# Designing a minibinder against a Streptomyces DUF1877 protein

The target is a DUF1877 family protein from an unclassified Streptomyces, or possibly one domain of it.

Target sequence: MARYIVIFLAPDDETAAATRLQGPGEAFESVTCHFMEPDTAIAEWDMYFEEPSAEAPPVEQLYAWRPWPEWVTAPLNDGVEVFALPQRLTRALANATSVELENLAGRWTNRLRSEEGDDMTDDDLLAVLQGIARLAASAVNTGGGLYSWSC

The binder is a helical miniprotein of 71 residues.

Starting sequence: RSPEEELAFRLAELSHLFWKYEQTSKEFEAVYEAAKAAGASEEELEKIRKKYGLRLFMILFMIELVKEKMQ

Predicted structure:
């Protein structure tokens, strides 16, 4: 089942970790979205910018991808996870062209359709990525980072 | 982070991943049995098995990643 996911801008890992119990709320610039596994999505986006292609590679290649997103706070068995986006991904998103985001959205959509089927989110995935790219530009300009809170 | 804090963090990650595997297995069983009861075709059941198989495999993969960090 799709998870509730908030991609948000925070100045550092400690500040992002502090959102664990209640979420980022309105205090943080953010994009809300819905899909199953935030760390897998982050890895897909990171892989795309490093090795662009029209078609997503086999899922085995995705699982071999490094660096894998890191939890910024120890997860508790309550369903809440907070991941950091790799800094190189944040920089790539900040500098992405409209065409690059469109191509990523297409590749990511195909992966989610293949893996989630009828449970696939109704989100406008391009709009989600465009929002995340705007947050990424802000993160670069302020020296902060991007994070994923999910429940 | 001290070595002791690092170990505690990695053990929490493993505990979480074991929990996540159990929750995902329970969800699979519930979804699969409900689909069977509703008369789902073998093709529909196979899609459910494949979807949850990938999710469970991913959790096992994450366990291996955490173990690598502990070496």
């Amino acid at each position: 089942m799709a998870r509730y996911i908030v991609i948000f801008l925070a100045p550092d890992d400690e500040t992002a970790a502090a959102t664990r119990l209640q979420g980022p709320g309105e205090a943080f610039e953010s994009v809300t979205c819905h899909f199953m596994e935030p760390d897998t999505a982050i890895a897909e986006w990171d892989m795309y910018f490093e090795e662009p292609s029209a078609e997503a590679p086999p899922v085995e290649q995705l699982y071999a991808w490094r660096p894998w997103p890191e939890w910024v706070t120890a997860p508790l068995n309550d369903g809440v996870e907070v991941f950091a986006l790799p800094q190189r991904l944040t920089r790539a998103l900040a500098n992405a062209t409209s065409v690059e985001l469109e191509n990523l959205a297409g590749r990511w959509t195909n992966r989610l359709r293949s893996e989630e089927g009828d449970d696939m989110t109704d989100d406008d995935l391009l709009a989600v990525l465009q929002g995340i790219a705007r947050l990424a530009a802000s993160a670069v300009n302020t020296g902060g980072g991007l994070y994923s809170w999910s429940c | 982070r001290s070595p002791e804090e690092e170990l505690a963090f990695r053990l929490a990650e493993l505990s979480h991943l074991f929990w996540k595997y159990e929750q995902t297995s329970k969800e699979f069983e519930a979804v699969y049995e409900a689909a069977k009861a509703a008369g789902a075709s073998e093709e529909e059941l196979e899609k459910i098995r494949k979807k949850y198989g990938l999710r469970l495999f991913m959790i096992l993969f994450m366990i291996e990643l955490v173990k690598e960090k502990m070496q």

The site centres on a target loop that includes W68, W71, P75 and N77, with E81 on a neighbouring strand and Y63 and E115 on helices. Binder helix 1 lies along the target's W71 to N77, and helix 2 crosses its Y63 and W68.

All structures and binding effects here are computed predictions, not measurements. Each variant mutates the reference, the best binder so far, and is compared with it.

## Variant 1

Problem: What follows from E13D in helix 1, with L54V and R55Y in helix 2?

Solution: The variant ranks far worse. In the reference, binder E13 rests on target W71 and P75, and binder R55 on target M36. The mutant has no reliable pose, so its contacts cannot explain the drop.

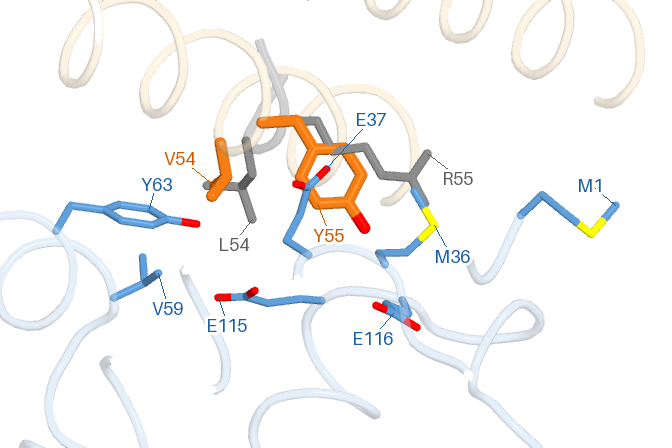
R55Y and L54V near target M36, V59 and Y63, with old side chains gray, new ones orange and target residues blue. Each close-up shows one of several predicted models, with close polar atoms joined by dashes; a bond that most other predictions lack is treated as absent in the text.

## Variant 2

Problem: How does the binder fare with E13Q, H16D, F61I and K69E?

Solution: It comes out behind in the prediction. Binder H16 hydrogen-bonds to target N77 and E81, whereas aspartate loses these bonds and puts a negative charge near E81. Binder I61 loses steady contact, and E69 gives up the salt bridge to target E70. Charge repulsion plausibly contributes, though no mutation is isolated.

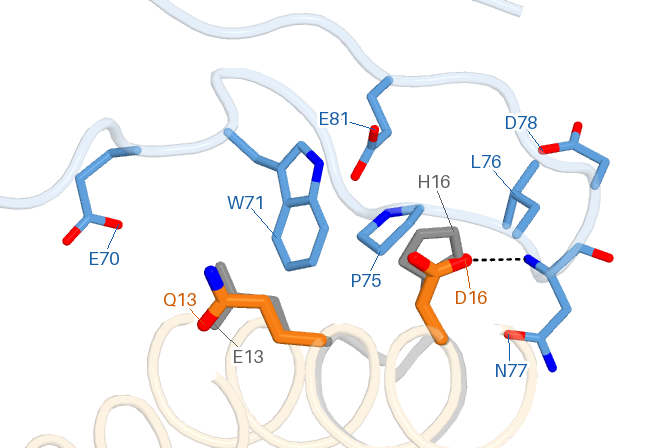
H16D and E13Q beside target W71, P75, N77 and E81.

## Variant 3

Problem: What does F61K, in helix 2, do alone?

Solution: The ranking stays about the same. Phenylalanine lies against target Y63, R66 and W68; lysine keeps only Y63, while binder F57 picks up target E60. The ring at position 61 appears dispensable.

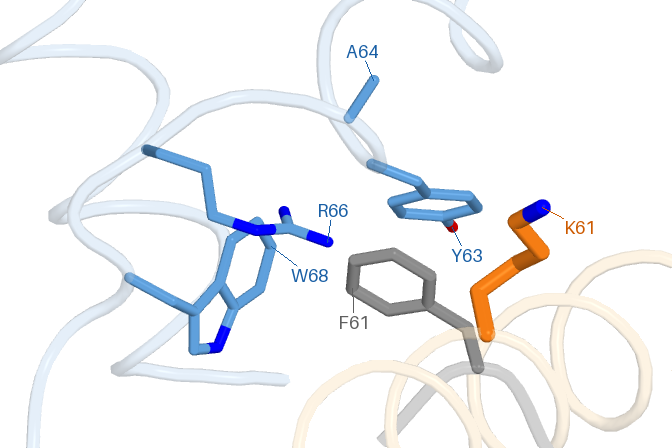
F61K with target Y63, R66 and W68.

## Variant 4

Problem: What is the effect of R10K, S15Q, H16R and M58W?

Solution: The variant is far less likely to bind, by the model, and its placement is uncertain. It replaces the hydrogen-bonding histidine and puts a bulky ring where binder M58 meets target Y63 and W68. Either change could disturb the fit.

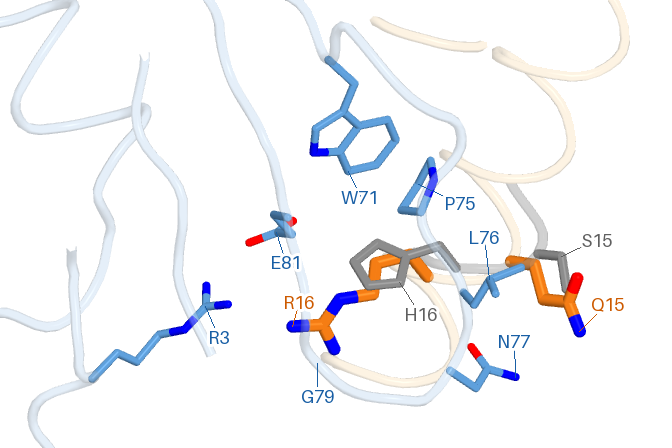
H16R and S15Q near target W71, P75, N77 and E81.

## Variant 5

Problem: Where do F9P, E13Y, S15D and F57M leave the design?

Solution: It ranks lower, with no dependable pose. In the reference, binder F9 covers target T73 and A74, and binder F57 touches target Y63. Proline lacks both the aromatic ring and the backbone NH that supports a helix, making it one suspect.

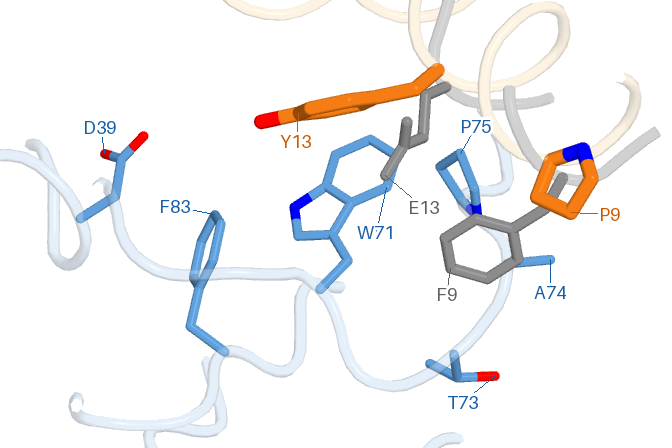
E13Y and F9P near target W71, T73, A74 and P75.

## Variant 6

Problem: How do F9M, E13D and L54F compare with the reference?

Solution: Together they are predicted to impair binding. Binder M9 makes no lasting contact, and the shorter D13 keeps target W71 but loses P75. Binder F54 reaches target E116, which apparently does not offset the thinner packing along helix 1.

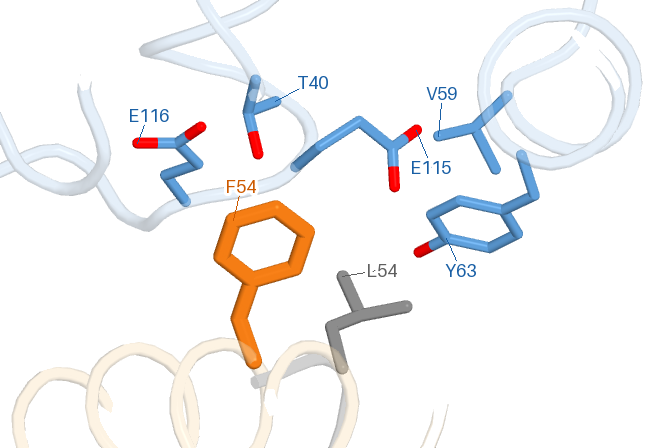
L54F among target V59, Y63, E115 and E116.

## Variant 7

Problem: What happens with F9L, A12I, E13R and R55H?

Solution: The prediction puts this variant far behind. Binder positions 9, 12 and 13 all face the target's W71 to P75 stretch, so that side of helix 1 is substantially reshaped. Without a trustworthy pose, the cause stays open.

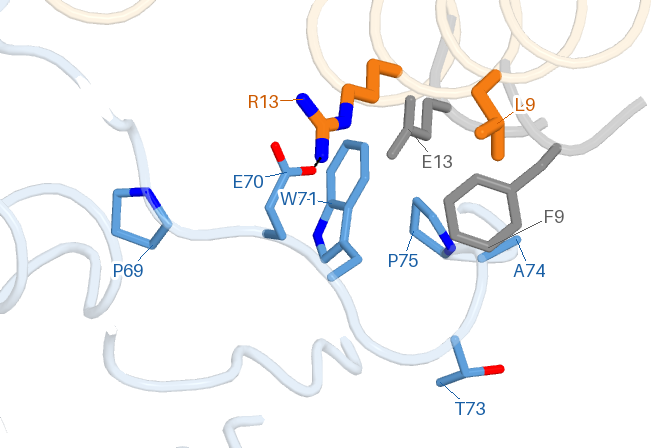
E13R and F9L near target W71, T73, A74 and P75.

## Variant 8

Problem: What comes of E13Q, L54R, F61V and L65M?

Solution: The variant ranks about level with the reference. Binder L54 only grazes target E115, but arginine forms a salt bridge with it. Binder Q13 and M65 preserve their predecessors' packing, while V61 sheds most of its own and M62 loses target W68. Gains and losses may cancel.

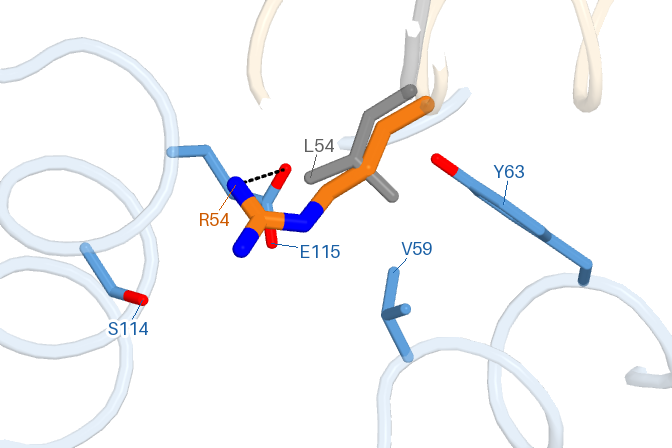
L54R beside target V59, Y63 and E115.

## Variant 9

Problem: How does the model judge F9Y, S15T and V66A?

Solution: It rates the variant less likely to bind. Binder Y9 leaves target T73 and A74 for E70 and W71, hydrogen-bonding to the W71 backbone. Binder T15 changes little, but A66 loses a light touch on target W71, and helix 2 loses packing on both target tryptophans. One new hydrogen bond seems insufficient compensation.

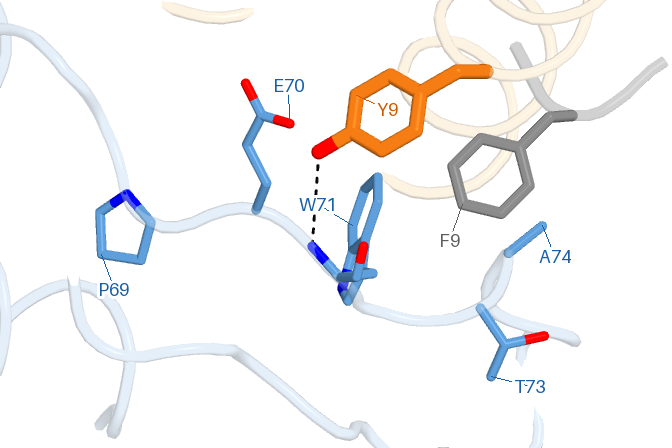
F9Y with target E70, W71, T73 and A74.

## Variant 10

Problem: What do S15D, M58L and F61K do together?

Solution: The variant ranks better and becomes the reference, carrying all three forward. Binder L58 packs against target Y63 and W68 as methionine did, D15 still only brushes target N77, and K61 makes little contact. Less flexible leucine may suit the aromatic surface, but the contacts do not clearly explain the gain. F61K alone was neutral, which points to the other mutations or the combination.

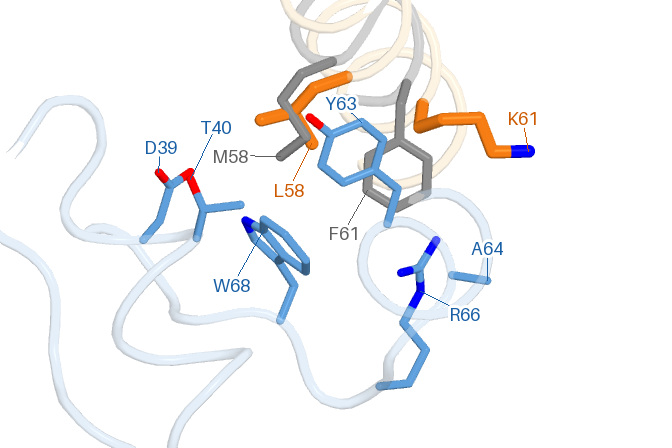
M58L and F61K against target Y63, R66 and W68.

## Variant 11

Problem: What does R55I change in helix 2?

Solution: This mutation is predicted to impair binding. Binder R55 has no persistent partner in the current reference, and isoleucine merely grazes target E37. Yet two salt bridges disappear: binder K20 to target E37, and binder K51 to target D119. Positive charge may help near this acidic surface even without direct contact.

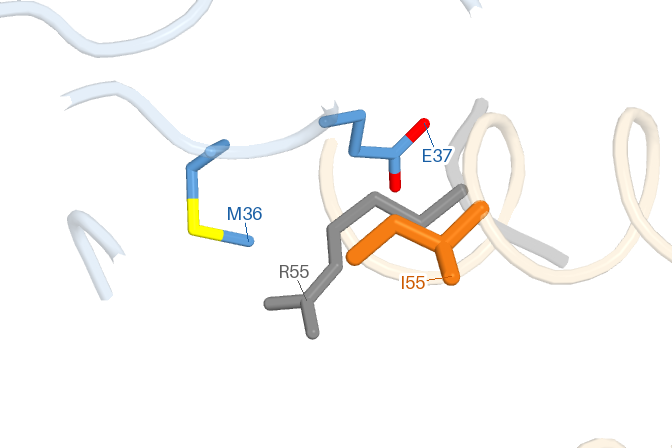
R55I near target M36 and E37.

## Variant 12

Problem: How do R10N, A12L, F57N and K69R affect the design?

Solution: It ranks far lower. Binder positions 10 and 69 both lose salt bridges to target E70, although arginine keeps the charge at 69. Binder N57 gives up packing on target E60 and Y63, and the K20 and K51 bridges also go. These losses probably outweigh the new packing of binder L12 on target A74.

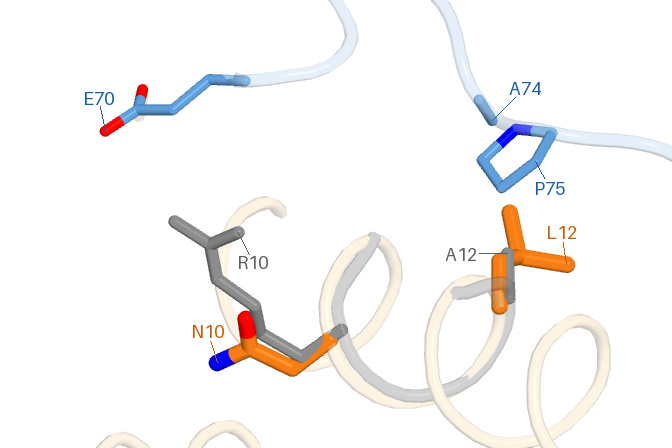
A12L and R10N near target E70, A74 and P75.

## Variant 13

Problem: What is the result of H16Y, in helix 1?

Solution: The variant comes out ahead in the prediction and is the new reference. Tyrosine retains histidine's packing on target W71 and P75, extends it to L76 and E81, and trades hydrogen bonds to L76 and N77 for one to E81. Binder D15 now hydrogen-bonds to target N77, and binder W19 settles onto target D78 and G79. The longer ring with its hydroxyl tip seems to fit the loop better.

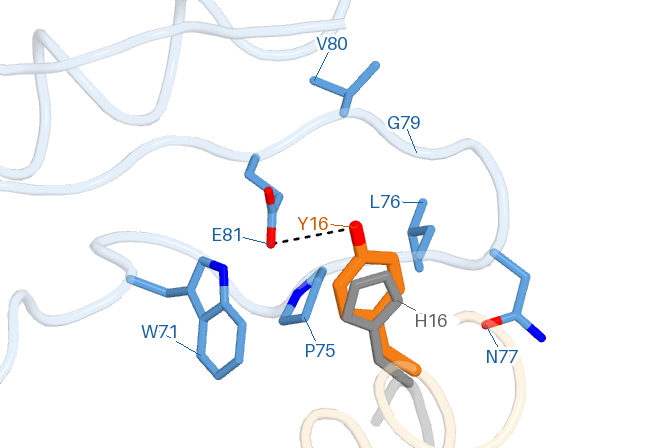
H16Y among target W71, P75, L76, N77 and E81.

## Variant 14

Problem: What follows from E13Q, L17M, L54K and L65D?

Solution: The variant is more likely to bind, by the model, and all four mutations join the reference. Binder K54 keeps leucine's packing, adds target Y63 and forms a salt bridge with E115. Binder D65 exchanges packing on target R66 and W68 for a bridge to R66. Binder Q13 adds target P75, while M17 stays on W71. Complementary charges are a plausible reason, but no mutation can be credited alone.

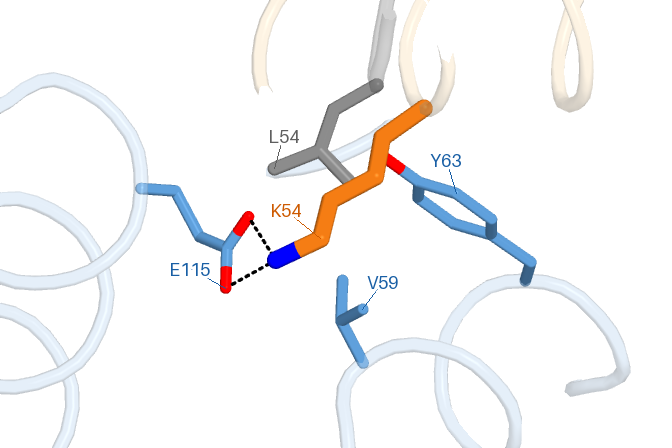
L54K with target V59, Y63 and E115.

## Variant 15

Problem: How does helix 1 respond to F9I, Q13L and Y16K?

Solution: The variant ranks far worse and cannot be placed with confidence. All three original side chains lie against target W71, and binder Y16 also hydrogen-bonds to target E81. Removing both rings probably takes away much of the surface that fits this loop.

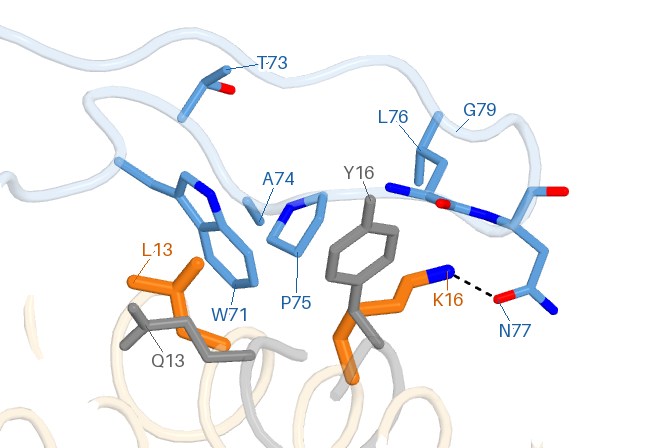
Y16K and Q13L near target W71, P75, L76 and N77.

## Variant 16

Problem: What does L58I do in helix 2?

Solution: It ranks lower. Leucine contacts target Y63 and W68, whereas isoleucine contacts V59 and Y63. Branching nearer the backbone may keep it from W68, which both leucine and methionine reach.

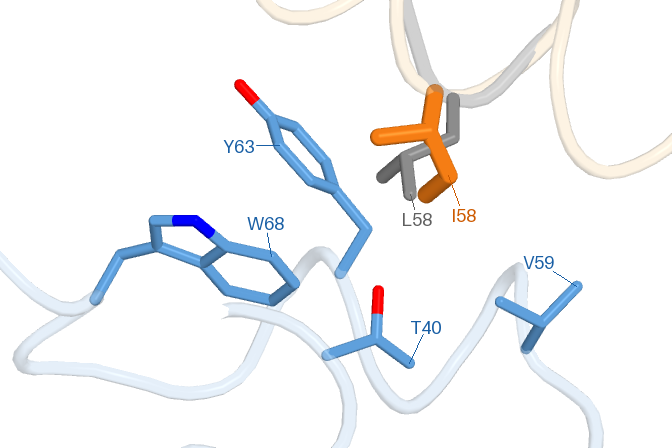
L58I among target V59, Y63 and W68.

## Variant 17

Problem: What is the outcome of Y16L, W19R and L58W?

Solution: The variant falls far behind in the prediction, with no reliable pose. It removes the binder rings that cover target P75 to G79 and adds bulk facing target Y63 and W68. Lost packing and crowding are both possible, but cannot be separated.

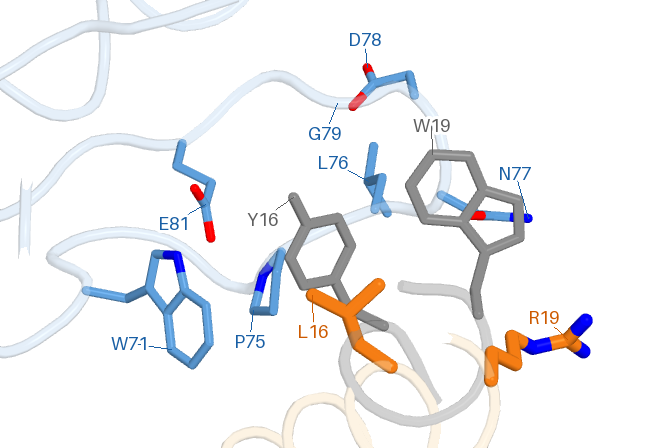
Y16L and W19R near target P75, N77, D78 and E81.

## The final design

Variant 14 is the best overall, ranking far better than the start, with a confidently predicted interface. It carries E13Q, S15D, H16Y, L17M, L54K, M58L, F61K and L65D.

Final sequence: RSPEEELAFRLAQLDYMFWKYEQTSKEFEAVYEAAKAAGASEEELEKIRKKYGKRLFLILKMIEDVKEKMQ

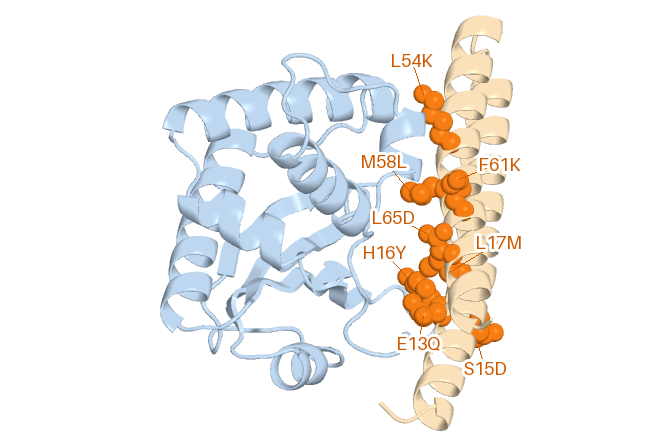
The whole final complex, with the target pale blue, the binder pale orange and side chains that differ from the start as orange spheres.

## What the predictions favor

On helix 1, the predictions favor close packing along the target loop. The clearest preference is binder Y16, which covers target W71 and P75 and hydrogen-bonds to E81. Binder F9 and W19 supply flanking rings, Q13 and M17 rest on target W71, and D15 hydrogen-bonds to target N77. Variants replacing F9 or W19, or putting a nonaromatic residue at 16, all rank lower, though always with other mutations present.

On helix 2, they favor leucine over isoleucine at 58, against target Y63 and W68, with binder F57 and M62 packing alongside. Position 61 needs no ring. Tryptophan at 58 appears only in combinations that rank far worse.

Around this core, the favored design pairs opposite charges. Binder K20 meets target E37 and E81, K51 meets D119, K54 meets E115, R55 meets E116, and K69 meets E70, while binder D65 meets target R66. The predictions argue against isoleucine at 55 and, more tentatively, against acidic side chains facing the target's E70 or E81.